Designing a minibinder for replication factor A protein 3

A phenylalanine sits one residue from the end of replication factor A protein 3 from Agaricomycetes, in a loop just beyond a helical surface rich in leucine and methionine. That surface and its flanking loops and strands formed the site for a helical minibinder of 77 residues. All structures here were computed, not measured, so every effect on binding is a prediction.

Target sequence: MSDNLSTRVNSHRLPNFIGRVVRLVGKTLKIEGKIATLEASDQGQVKVVLPEGQSLKGTFNEILGRVIDDTTIELMVGIDLGSNLDMQLVDDMVELTFKRRFKNMFS

Starting binder sequence: MKKEPFKMTEEQREIAEELISRLRELRERVIENESLSPEIKKMYIKRLKQIFFAVFSEEQVESNEELREAFEELFSV

Predicted complex (target, then binder):
Amino acid sequence: MSDNLSTRVNSHRLPNFIGRVVRLVGKTLKIEGKIATLEASDQGQVKVVLPEGQSLKGTFNEILGRVIDDTTIELMVGIDLGSNLDMQLVDDMVELTFKRRFKNMFS
Amino acid sequence: MKKEPFKMTEEQREIAEELISRLRELRERVIENESLSPEIKKMYIKRLKQIFFAVFSEEQVESNEELREAFEELFSV
């Protein structure tokens, strides 16, 4: 199974991906109806629209979904990452993939 | 047809070494984090490998000794 089909992002980068499928790691803060509020690795809040009958099971979850506005992702797949993550590590990994210094340097 | 070995300019080598150093630091943080389960540690190591291959192709790694050695240091199981 390949995780390379969609870009990994944090909250402040969501506006750049409207309409695209992304992967985002977040801590679930609350679920109200069909909207989960998550705190992303850069501490920003992200709303996740849950399909009918679905919920996020973990404290920390990886969200695969389509970005529908600056702060909202429509869930396609949620992955339970358990109760304890190093979110600074997550954010450092996300930001490393966006460094222009490393992009296309061998094309 | 025989493929040419991948060669890096001095500037490209410096950039590659910087990336590899950052991946090594992140790998150490994953391994040293006692609060992460072994399964989660394996997942993050896999994601570091994916970052590596977003920059280098498998062919480049196979044909360049410096990249091959770095890859084995970072991701050999």

At the start, the binder's first helix ran along target L89, L96 and F102 toward that phenylalanine, F106, while its second helix lay against target L81 and M93. Each round mutated the parent, meaning the best binder so far.

Round 1. R22L, in the first helix, was predicted to stabilize the complex. The arginine had rested against target L96 and F102, with its positive charge near target K99. Leucine kept the hydrophobic contacts without the charge, probably relieving repulsion, and binder V55 also reached target M105. This variant became the parent.

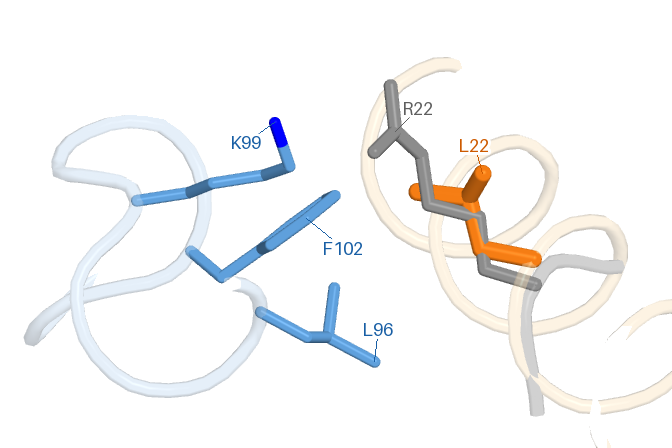
R22L beside target L96, K99 and F102, with the old side chain gray, the new one orange and target residues blue. Each close-up shows one of several predicted models, with close polar atoms joined by dashes; the text counts only contacts that most of the models share.

Round 2. S35K and Y44L together scored above the parent. In the loop between the first two helices, position 35 gave up a backbone hydrogen bond to target N84, which the lysine only grazed. In the second helix, the tyrosine had contacted target L89, V90 and M93 and hydrogen-bonded to the D86 backbone, whereas leucine touched only M93. Binder L26 and R47 now also met M93, so a closer fit around that methionine may have outweighed the losses. Both mutations were kept, though their contributions could not be separated.

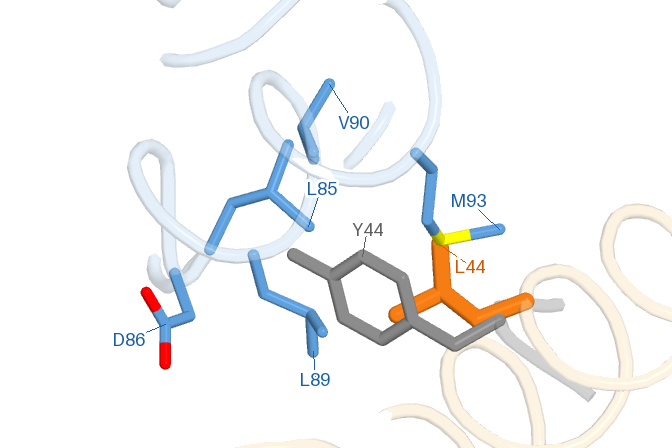
Y44L with target L85, D86, L89, V90 and M93.

Round 3. L44A with L48N was predicted to destabilize the complex severely. Both second-helix leucines had lain against target M93, and the variant could not be placed reliably on the target. Shrinking one and making the other polar plausibly stripped the methionine of its hydrophobic cover. The parent was retained.

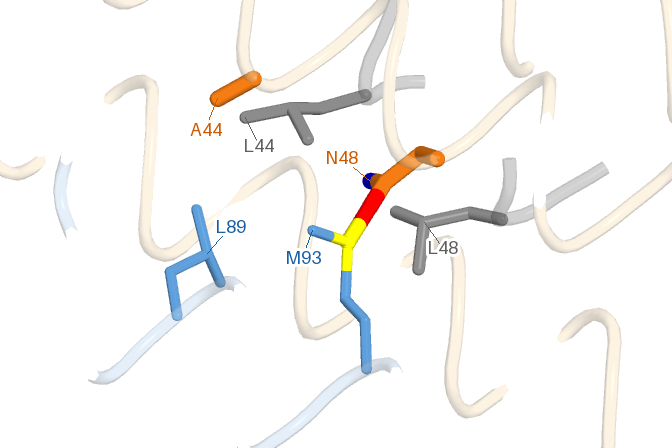
L44A and L48N near target L89 and M93.

Round 4. Q50E, in the second helix, was predicted to be harmless but no improvement. The glutamine had only brushed target D3 and R8, while glutamate formed a salt bridge with R8. Exposed ion pairs often gain little because water competes for both partners, which may have applied here. The mutation was not kept.

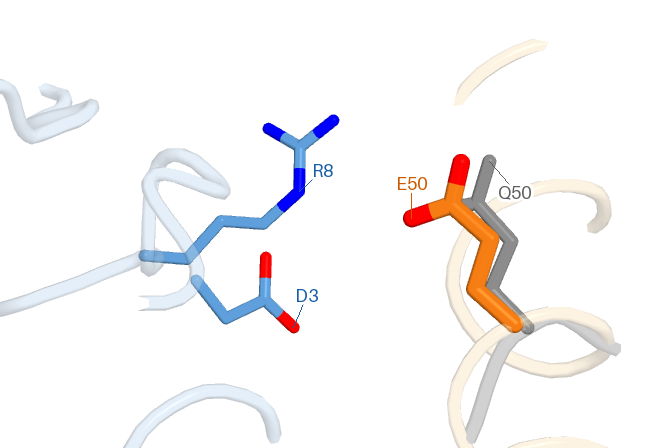
Q50E with target D3 and R8.

Round 5. The loop mutation L36F scored about level with the parent. Leucine had touched target L85, and the larger ring extended to D86 and L89 as well. However, binder L26 and R47 lost contact with target M93, perhaps cancelling the gain. Leucine stayed.

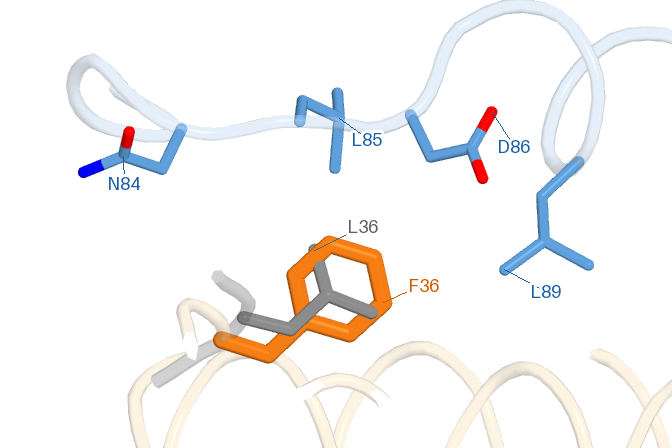
L36F among target N84, L85, D86 and L89.

Round 6. Q12L, early in the first helix, was predicted to be very harmful. The glutamine had hydrogen-bonded to the backbone of target M105 and lain against F106. Leucine touched M105 but could not make that bond, and binder F6, M8 and F56 all lost hold of F106. Although binder L22 gained contact with target K99, the mutation was rejected. The glutamine probably held the target's tail where other binder residues could gather around it.

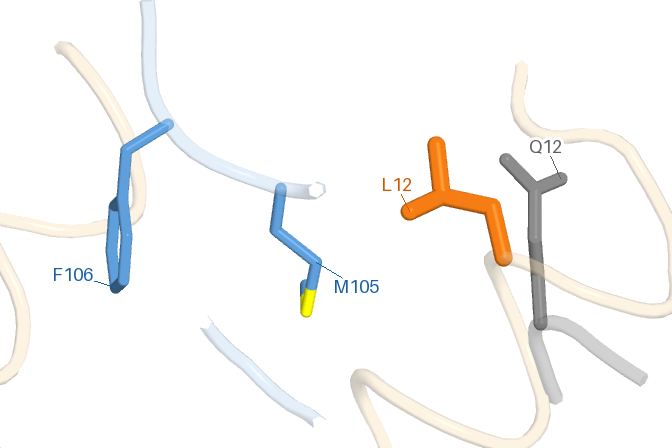
Q12L beside target M105 and F106.

Round 7. I15V, V30T, M43F and R47I were jointly predicted to be helpful. In the first helix, V15 kept the isoleucine's contacts with target R101, F102 and M105 and added F106, while T30 only skimmed target L89 and M93, loosening the valine's contact with L89. In the second helix, F43 reached beyond target L81 to V25 and E62. I47 still touched target R8 and M93, shedding both the arginine's salt bridge with E62 and its like-charge approach to R8.

Elsewhere, binder E11 and Q12 settled against target M105 and binder Q60 against F106, while binder I51 left target T97. Broader hydrophobic contact and less repulsion could explain the gain, but no single mutation could be credited. All four entered the parent.

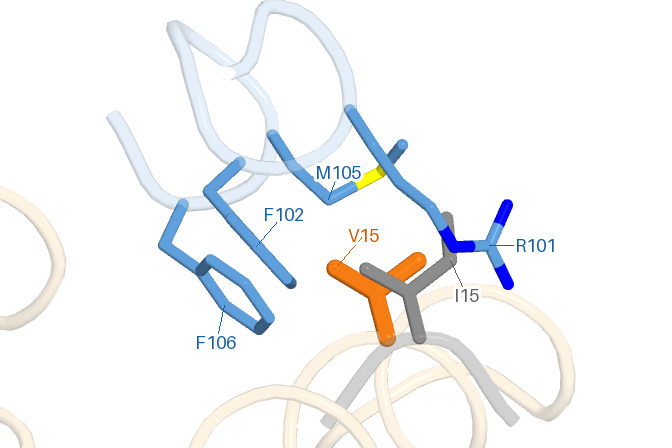
I15V with target R101, F102, M105 and F106.

Round 8. E17R, K35E, F71Y and V77Q together left predicted binding essentially unchanged. Position 17 in the first helix, 71 in the fourth and 77 at the chain end made no lasting target contact before or after. Loop position 35 only grazed target N84 with either charge, suggesting that its charge mattered little. None was carried forward.

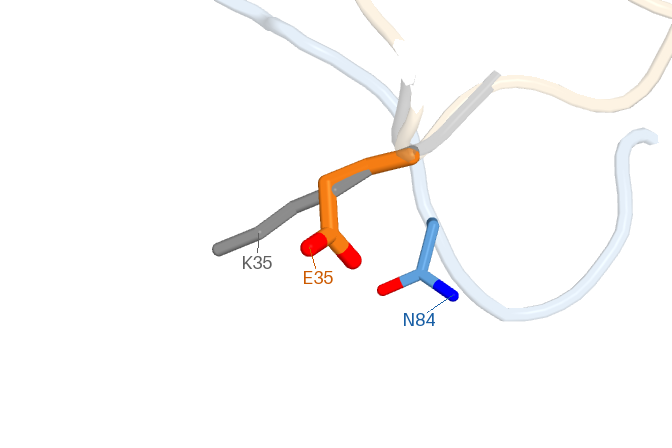
K35E near target N84.

Round 9. I47V was predicted to be neutral. The smaller second-helix side chain still touched target R8 and M93, so either branched hydrophobic residue seemed to suffice. Binder N33 gained a hydrogen bond to target D86 and binder I51 regained target T97, without evident benefit. Isoleucine was retained.

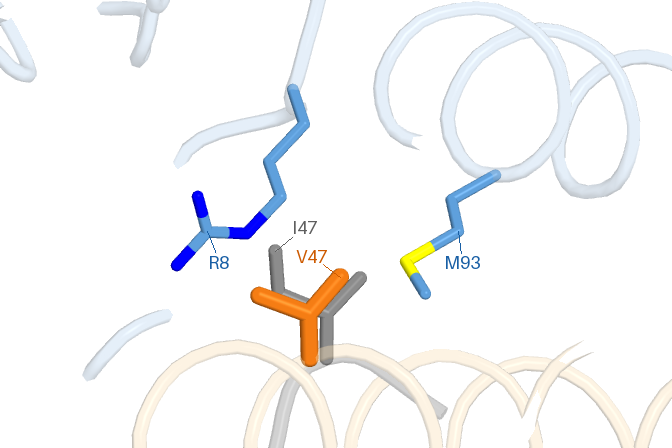
I47V with target R8 and M93.

Round 10. With E10P, the design scored much the same as the parent. Neither residue made a steady target contact, and proline is often tolerated near the start of a helix, where this one sat. The parent stood.

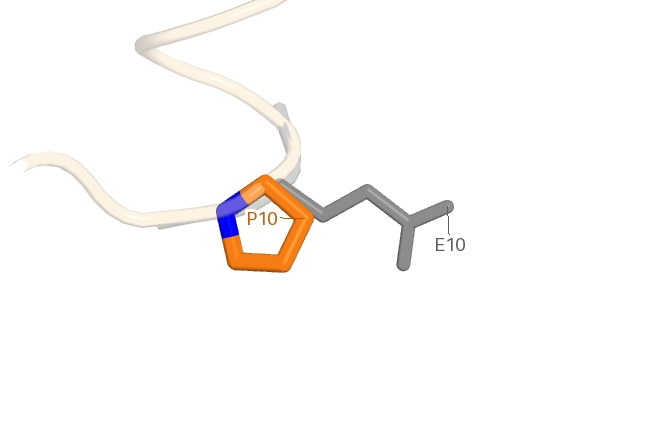
E10P, with no target residue close enough to be drawn.

Round 11. Q12F, E18F, L22I and F43V together scored far below the parent, and no trustworthy binding arrangement emerged. In the first helix, the parent's Q12 had hydrogen-bonded to the target M105 backbone, E18 had formed a salt bridge with target R101, and L22 had covered target L96 and F102. In the second, F43 had spanned target V25, E62 and L81. Phenylalanines could replace neither polar interaction, and valine had less reach than a ring. Round 6 made position 12 a suspect, but the cause was not isolated, and all four were discarded.

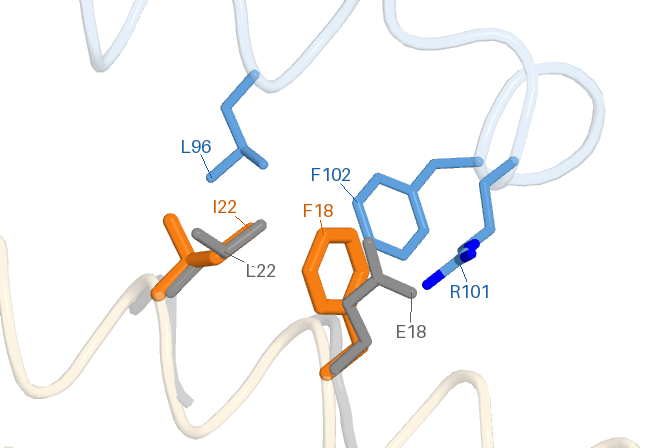
E18F and L22I near target L96, R101 and F102.

Round 12. V15I with L19R, both in the first helix, was predicted to destabilize the complex greatly. V15 had touched target R101, F102, M105 and F106, and L19 had touched L96 and F102, but both replacements reached only M105. Binder E11 and Q12 lost their contacts with that methionine, including the backbone hydrogen bond. Since earlier parents had accommodated I15, the likelier cause was the arginine, which brought charge to a hydrophobic patch. Neither was kept.

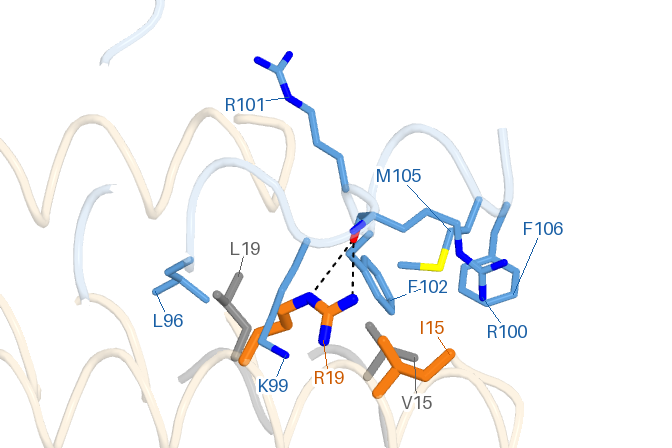
V15I and L19R with target L96, K99, R100, R101, F102, M105 and F106.

Round 13. L36F, tried on the current parent, was predicted to make no real difference. The loop phenylalanine again added target D86 and L89 to the leucine's contact with L85, while this time binder Q60 lost target F106. Extra bulk at this edge seemed to offer little, and leucine remained.

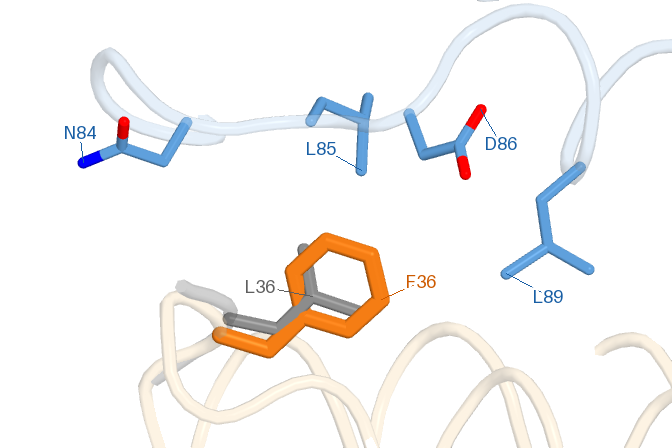
L36F beside target N84, L85, D86 and L89.

Round 14. The combination of E11Y, E18D, Q50H and F56Y was predicted to be strongly harmful. In the first helix, Y11 lost the glutamate's contact with target M105, while the shorter D18 preserved the salt bridge to target R101 and contact with F102. In the second, H50 kept the hydrogen bond that Q50 made to target R8 in this parent and added one to N4. Loop residue Y56 lost the phenylalanine's contact with target F106, as did binder M8, and binder Q12 came away from target M105. A weakened grip on the tail was the likely explanation, though no one mutation could be blamed. The set was dropped.

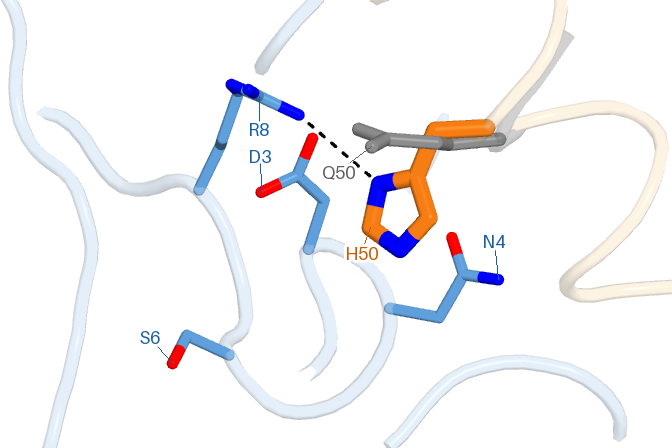
Q50H with target D3, N4, S6 and R8.

Round 15. S76L was predicted to be harmless, with no gain. Neither side chain on the binder's terminal loop engaged the target steadily, and binder Q60 lost contact with target F106 at no apparent cost. Serine was retained.

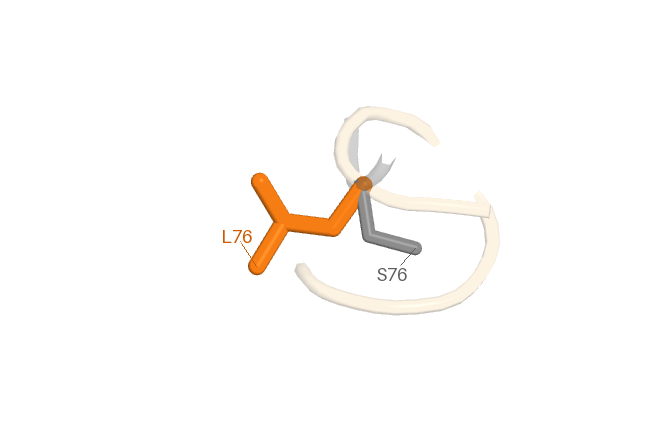
S76L, with no target residue near enough to show.

Round 16. A54G, in the second helix, scored on a par with the parent. Glycine can weaken a helix, but neither residue made a lasting target contact, which may explain the indifference. Alanine stayed.

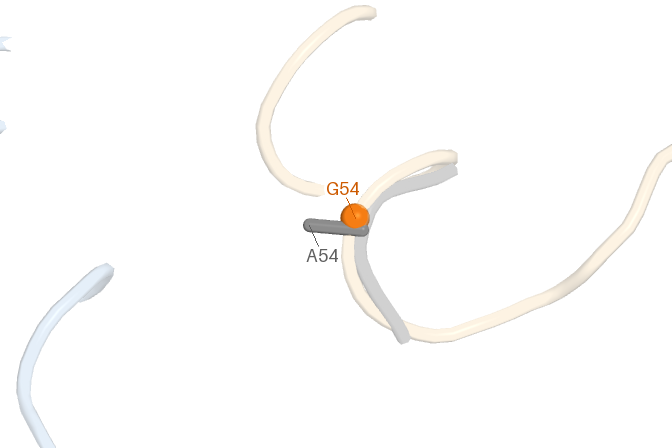
A54G, with no target residue within drawing range.

The best design was the one from round 7, carrying I15V, R22L, V30T, S35K, M43F, Y44L and R47I. It scored far above the starting binder, and its interface was predicted with confidence.

Final binder sequence: MKKEPFKMTEEQREVAEELISLLRELRERTIENEKLSPEIKKFLIKILKQIFFAVFSEEQVESNEELREAFEELFSV

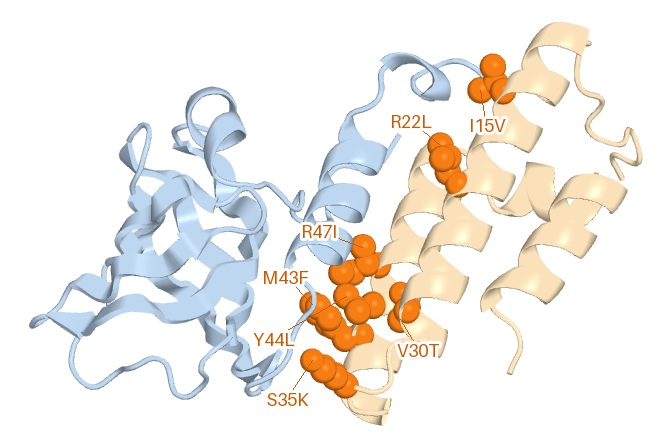
The whole final complex, with the target pale blue, the binder pale orange and side chains that differ from the start shown as orange spheres.

For this target, the predictions favored a hydrophobic interface with a well-placed polar anchor. That anchor was binder Q12, hydrogen-bonded to the target M105 backbone, with binder F6, M8, V15, A16, V55 and F56 gathered around target F106. Target L96 and F102 suited leucines at binder positions 19 and 22, beside an acidic residue at 18 paired with target R101. Target M93 suited leucines at 26, 44 and 48 and branched hydrophobic residues at 47 and 51, while binder F43 covered target V25 and L81.

The predictions argued against a hydrophobic replacement for Q12, positive charge at 19 or 22, and small or polar residues at 44 and 48 together. Extra bulk at 36, a salt bridge from 50 and the mutations tried away from the interface brought no predicted gain.